Biochemist: A methionine on one helix of the target, a CGGC domain-containing protein, lies against several side chains of our nanobody. Here are the sequences.

Target: MAKKIGIIFCEKIQDQTCIGCAKCFKAVNNKAFVFEGGDDRQVVFNTSCGDCPGLVLPKLQLQKMVLDALDEKVDEIYFGTCVKKATAIMNCPMNIDAIKKKIEEMFKVPVAVGTHDY

Starting nanobody: QVQLVESGGGVVQAGGSLRLSCAASGSDIDYLLMAWYRQAPGNVRRLVAAILVSLGATNYEDSVRGRFTISRDNAENTVSLQMNSLKPEDTAIYYCNVFYRDRRRRRYALSWGQGTQVTVSS

Computed backbone of the complex, before any changes:
């Protein structure tokens, strides 16, 4: 059975320097980087962080209600590498470790940070 | 920016009913999620009920499921909370909350009402 996954991207980087989230989808489809090791994965949502100033939790609450309404489950959630970049070098104020824990509590699934290399 | 006007709070005896209402207003707004939260004295604000605007799906805190009903009027952008079989434990300040997309500014936003007191006496 394929694991069902969600990807959270940076609102400000998508379609600026990371066009169409193509690197994330390629990493998943080719089982590369964090996806190495054999599990098949199916992306069931790809959603933004909700932009500044820190709307990621309301955005993910909305995403969860959409998935529940569609009877769609998720097994793993990933912050895209664009979010790592935003917090490290582009002045995103997100405390990604704290937000990761809150999303893990909300969905009851593991959350990872990063999908591929730059 | 979305402005929220809440009404319907008050004092009621245990077993009674109240209906809270929240009217949302703003130009060029796509409403996404509408919710009621509550905060009892000494506690954090917690979700009570939410309604997904696009699909109409609802979610409830376990302690209110079957007693409270969240509903929305699309034409009026009003979200309501029908509260039946009220218990003293339901005593709290109730807050309307709306998550939306501002089309003019092309950004998400979150608005809170000012809160309305609900007091359930024994």
């Amino acid at each position: 059975m394929a694991k069902k996954i969600g990807i959270i991207f940076c609102e400000k980087i998508q379609d600026q320097t990371c066009i169409g989230c193509a690197k994330c989808f390629k990493a998943v489809n080719n089982k590369a980087f964090v996806f190495e090791g054999g599990d098949d994965r199916q992306v069931v949502f790809n959603t933004s962080c909700g932009d500044c100033p820190g709307l990621v939790l309301p955005k993910l609450q909305l995403q969860k209600m959409v998935l529940d309404a569609l009877d769609e489950k998720v097994d793993e959630i990933y912050f895209g590498t664009c979010v790592k970049k935003a917090t490290a070098i582009m002045n995103c104020p997100m405390n990604i470790d704290a937000i990761k824990k809150k999303i893990e509590e909300m969905f009851k699934v593991p959350v990872a940070v990063g999908t591929h290399d730059y | 920016q979305v402005q929220l006007v809440e009404s319907g709070g008050g004092v009621v005896q245990a077993g009674g009913s109240l209906r809270l209402s929240c009217a949302a207003s703003g130009s060029d707004i796509d409403y996404l999620l509408m919710a009621w939260y509550r905060q009892a004295p000494g506690n954090v604000r917690r979700l009570v009920a939410a309604i997904l605007v696009s699909l109409g799906a609802t979610n409830y805190e376990d302690s209110v499921r079957g007693r409270f009903t969240i509903s929305r009027d699309n034409a009026e952008n009003t979200v309501s909370l029908q509260m039946n079989s009220l218990k003293p434990e339901d005593t709290a300040i109730y807050y309307c909350n709306v998550f939306y997309r501002d089309r003019r500014r092309r950004r998400y936003a979150l608005s809170w009402g000012q809160g309305t007191q609900v007091t359930v006496s024994s």

Structural biologist: That is the target's Met65, numbering each chain sequentially rather than by an antibody scheme. All structures and binding effects we discuss are predicted, not measured. Each variant is compared with the parent sequence, the best design so far.

Biochemist: What about L55M with Y108F? The binder's Leu55, in CDR2, touches target Ala69 and Leu70, while Tyr108, in CDR3, rests on target Gly50 and Lys59.

Structural biologist: Predicted binding is essentially unchanged, so the parent stays. Met55 keeps only Ala69, which binder Ala57 no longer touches. Phe108 keeps both contacts, suggesting the hydroxyl is dispensable.

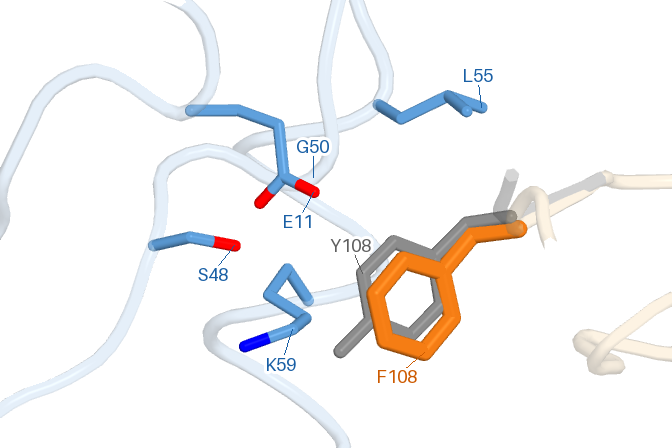
Y108F near target Gly50, Leu55 and Lys59, with the old side chain gray, the new one orange and target residues blue. Here and below, any dashes link polar atoms that lie close in one sampled model; the description keeps to bonds found in a majority of the models.

Biochemist: And Y108D, putting an acid where the ring meets target Lys59?

Structural biologist: That is expected to reduce affinity. No reliable pose emerges, but lysine has a long hydrocarbon stem, which a short carboxylate probably covers poorly.

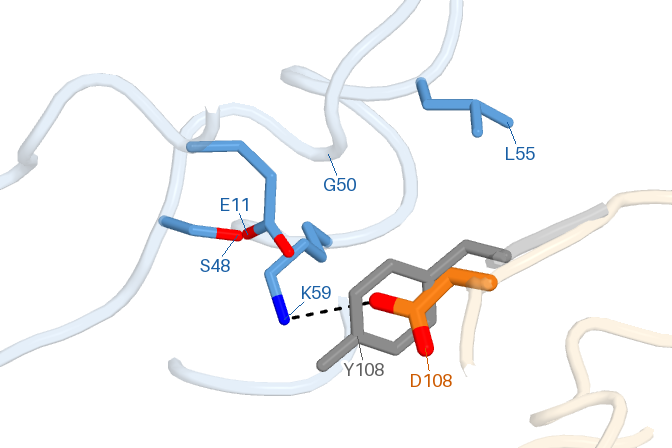
Y108D beside target Gly50, Leu55 and Lys59.

Biochemist: Suppose Y108I comes with T58F, at a CDR2 threonine that only grazes target Met65?

Structural biologist: Predicted binding is greatly reduced. The model cannot place this variant with confidence, and either edit could be responsible.

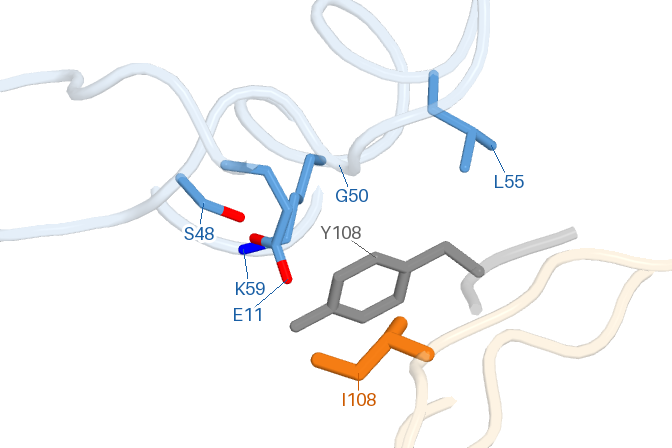
Y108I with target Gly50, Leu55 and Lys59.

Biochemist: How about A50M, Y108S and L110R? The binder's Ala50 in CDR2 touches target Met65, and Leu110, near Tyr108 in CDR3, touches target Pro58.

Structural biologist: A large loss of affinity is expected, with no dependable pose. Crowding at Met65, losing the ring and adding charge beside Pro58 are all plausible causes.

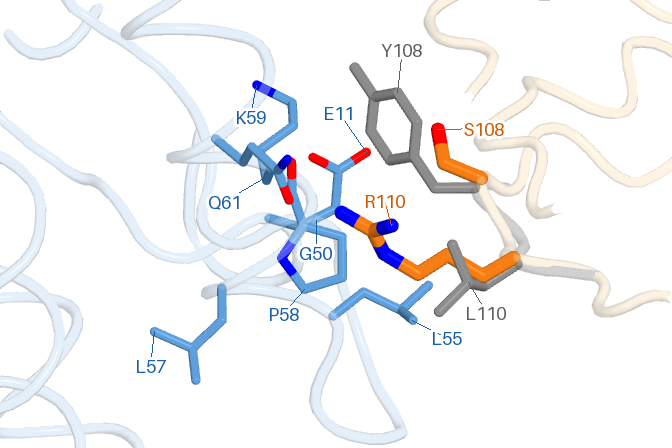
Y108S and L110R laid onto the parent's pose, near target Gly50, Pro58 and Lys59.

Biochemist: What if Y108F is paired with I29S? Ile29, in CDR1, has no consistent contact with the target.

Structural biologist: Predicted binding stays about level, and the parent stands. Ser29 makes no steady contact either, and Phe108 again lies against target Gly50 and Lys59, as the tyrosine does.

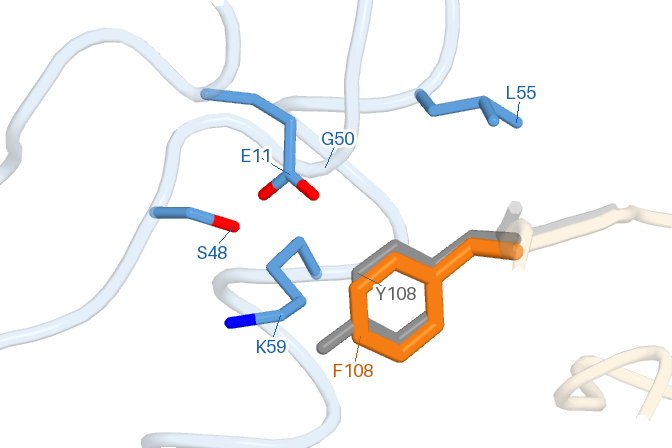
Y108F alongside target Gly50, Leu55 and Lys59.

Biochemist: Take A50M, next to target Met65, with F99I. Phe99, in CDR3, spans target Pro58, Lys59 and Leu62.

Structural biologist: Predicted binding drops sharply, and the pose is uncertain. Isoleucine may cover that patch less well than a flat ring, or methionine may not fit in alanine's space.

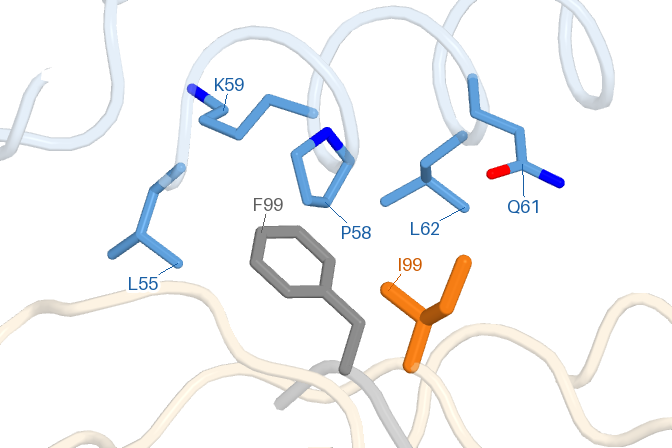
F99I facing target Pro58, Lys59 and Leu62.

Biochemist: What does L33Y do? Leu33, in CDR1, sits against target Gln61, Leu62 and Met65.

Structural biologist: It is expected to enhance affinity, and this variant becomes the parent sequence. Tyr33 keeps all three contacts and adds Pro58, although binder Asn59 loses its contact with Met65. Aromatic rings pack well on proline, so the wider coverage probably explains the gain.

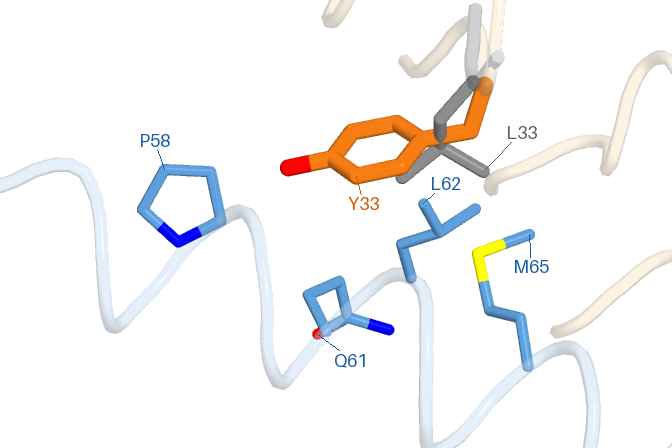
L33Y among target Pro58, Gln61, Leu62 and Met65.

Biochemist: On that parent, what about Y108V, replacing the ring at target Lys59?

Structural biologist: Predicted binding is severely reduced. With no trustworthy pose, I can only infer that valine, short and branched near the backbone, cannot reach across the lysine.

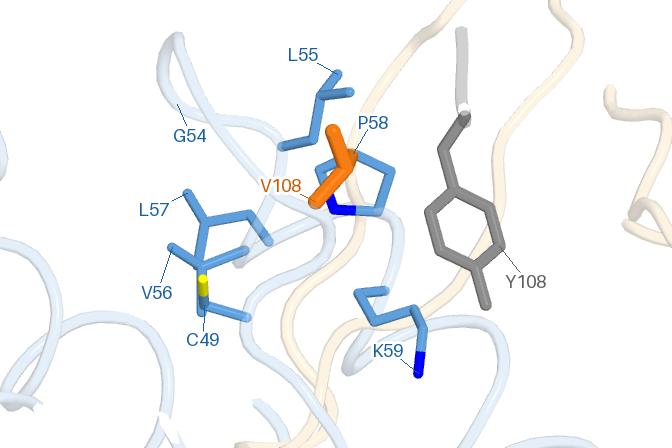
Y108V laid onto the parent's pose, near target Leu55, Pro58 and Lys59.

Biochemist: And L32K with N59D? Leu32 in CDR1 touches target Leu62, and Asn59 in CDR2 just brushes target Lys64 and Asp68.

Structural biologist: Predicted binding is improved, and both edits join the parent sequence. Asp59 forms a salt bridge with Lys64, hydrogen-bonds to Gln61 and lies against Met65. Lys32 still touches Leu62, presumably through its stem, while Tyr108 loses target Gly50. The charge pair is an attractive explanation, but neither edit is seen alone.

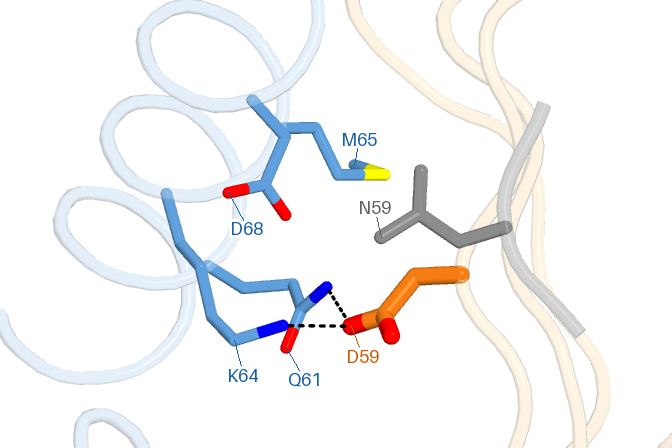
N59D with target Gln61, Lys64, Met65 and Asp68.

Biochemist: What happens with Y33M and F99I? Between them, those rings cover target Pro58, Lys59, Gln61, Leu62 and Met65.

Structural biologist: Expected affinity falls steeply. Met33 lacks the Pro58 contact, Ile99 lacks Lys59, and Asp59 loses its hydrogen bond. Binder Leu110 shifts from Pro58 to target Leu55, and framework Leu47 gains Gln61. Those new contacts apparently cannot make up for the two rings.

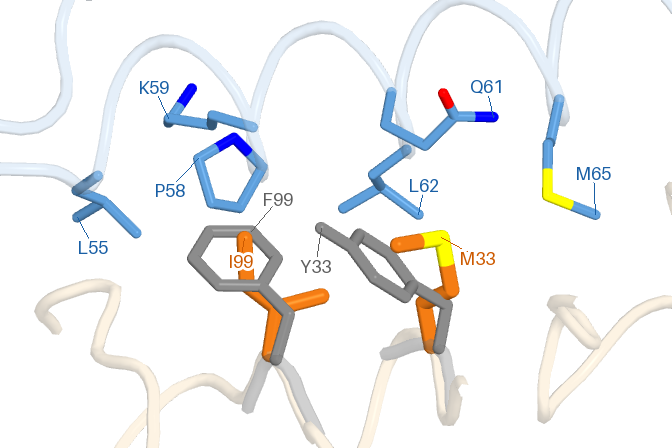
Y33M and F99I against target Pro58, Lys59, Gln61, Leu62 and Met65.

Biochemist: And L110I alone, where the leucine touches target Pro58?

Structural biologist: There is no real change in predicted binding, so the parent keeps Leu110. Isoleucine retains Pro58 and adds target Leu55, but an extra contact need not bring a benefit.

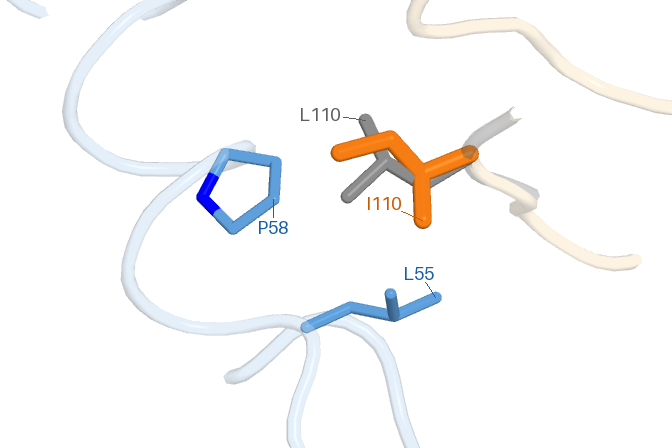
L110I beside target Leu55 and Pro58.

Biochemist: Consider Y33I with Y108S. Tyr33 covers target Pro58, Gln61, Leu62 and Met65, and Tyr108 now rests on Lys59 alone.

Structural biologist: The pair is expected to reduce affinity greatly. Ile33 misses Pro58, and Ser108 leaves Lys59, only skimming target Gly50 and Leu55. Asp59 also loses its Gln61 hydrogen bond and Met65 contact. Shrinking both side chains probably loosens the interface.

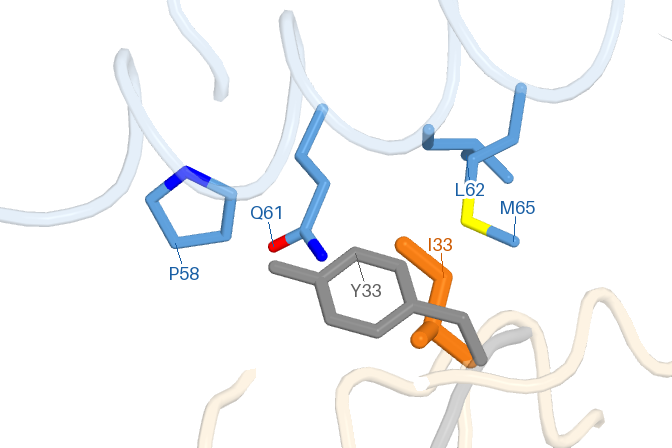
Y33I near target Pro58, Gln61, Leu62 and Met65.

Biochemist: What about I51M, F99Y and L110I? Ile51 in CDR2 grazes target Met65, Phe99 spans Pro58, Lys59 and Leu62, and Leu110 meets Pro58.

Structural biologist: Predicted binding is much reduced, with no convincing pose. Since L110I alone is neutral, suspicion falls on the others. A hydroxyl at 99 might be buried without a partner, or Met51 might disturb CDR2.

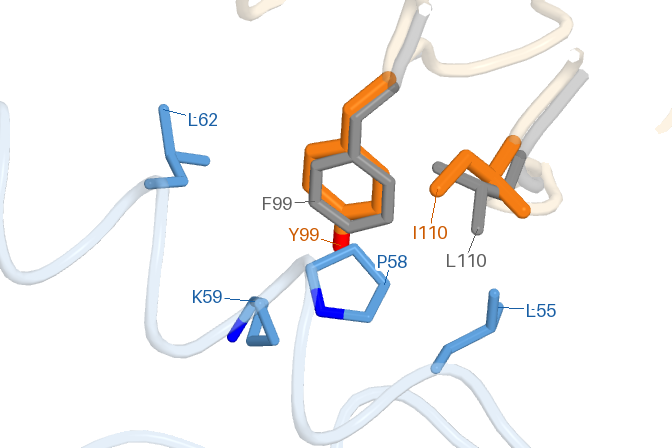
F99Y and L110I with target Leu55, Pro58, Lys59 and Leu62.

Biochemist: How does Y108L fare in place of the tyrosine on target Lys59?

Structural biologist: Predicted binding is about the same, and Tyr108 stays. Leucine preserves the Lys59 contact, so this parent seems not to need a ring there. Sufficient nonpolar reach may be what leucine and phenylalanine offer and valine and aspartate lack.

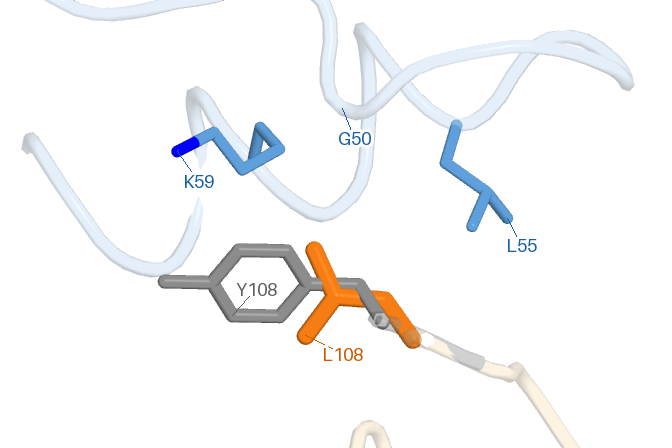
Y108L near target Gly50, Leu55 and Lys59.

Biochemist: And L55V, R101Y and L110Q together? The binder's Leu55 now touches target Ala69, Arg101 in CDR3 has no stable contact, and Leu110 touches target Pro58.

Structural biologist: Together they improve predicted binding, and all three enter the parent sequence. Val55 only brushes Ala69, Tyr101 has no steady partner, and Gln110 lightly touches target Leu55 and Pro58. The contacts do not explain the gain, and no single edit can take credit.

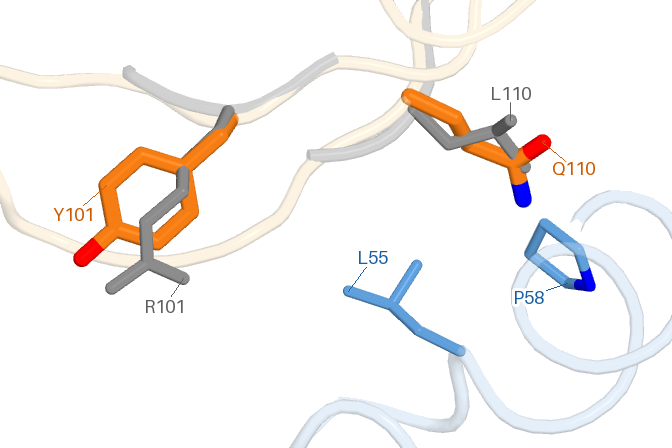
L110Q and R101Y, with target Leu55 and Pro58.

Biochemist: What about Y33W, at the tyrosine lying on target Pro58, Gln61, Leu62 and Met65?

Structural biologist: Predicted binding is heavily reduced, and the nanobody has no well-defined placement. Tryptophan's double ring is probably too bulky for a space that suits tyrosine.

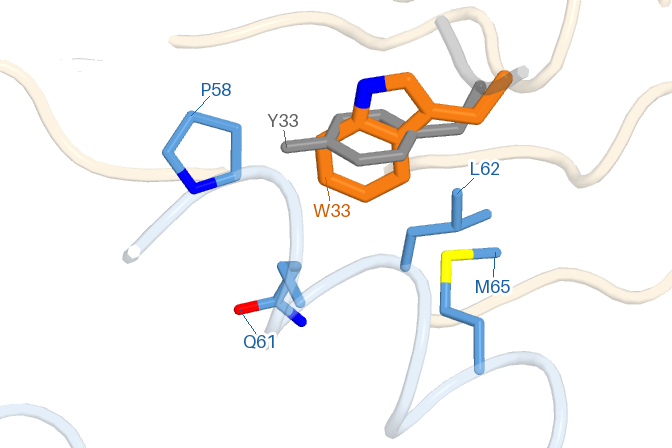
Y33W amid target Pro58, Gln61, Leu62 and Met65.

Biochemist: Which design is best overall?

Structural biologist: The one carrying L32K, L33Y, L55V, N59D, R101Y and L110Q. Its modelled interface is confident, and its predicted binding is far better than the starting nanobody's.

Final nanobody: QVQLVESGGGVVQAGGSLRLSCAASGSDIDYKYMAWYRQAPGNVRRLVAAILVSVGATDYEDSVRGRFTISRDNAENTVSLQMNSLKPEDTAIYYCNVFYYDRRRRRYAQSWGQGTQVTVSS

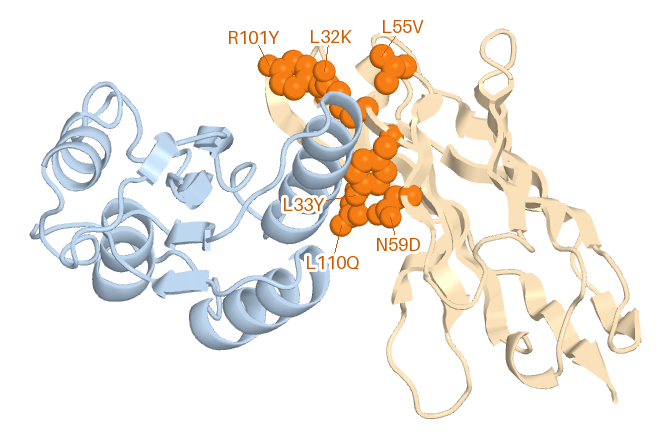
The final complex, with the target pale blue, the binder pale orange and side chains that differ from the start as orange spheres.

Biochemist: So what does this target want from a binder?

Structural biologist: The predictions favor close, largely nonpolar packing along its helical face from Pro58 to Val66. Binder Tyr33 and Phe99 carry the center, both touching Pro58 and Leu62, and tyrosine at 33 is the only gain traced to a single edit. Binder Ala50 and Leu52 meet Met65, and Lys32 meets Leu62. Position 108 favors tyrosine, phenylalanine or leucine against target Lys59.

Around that core, the model pairs binder Asp59 with target Lys64 and Gln61, framework Arg46 with target Glu105, and binder Arg107 with the backbone of target Cys52. Binder positions 55 and 110 appear more forgiving.

The predictions argue against tryptophan at 33 and valine or aspartate at 108. Replacing Phe99, enlarging Ala50, shrinking Tyr33, or putting serine or isoleucine at 108 also looks risky, although those edits appear only in combination with others.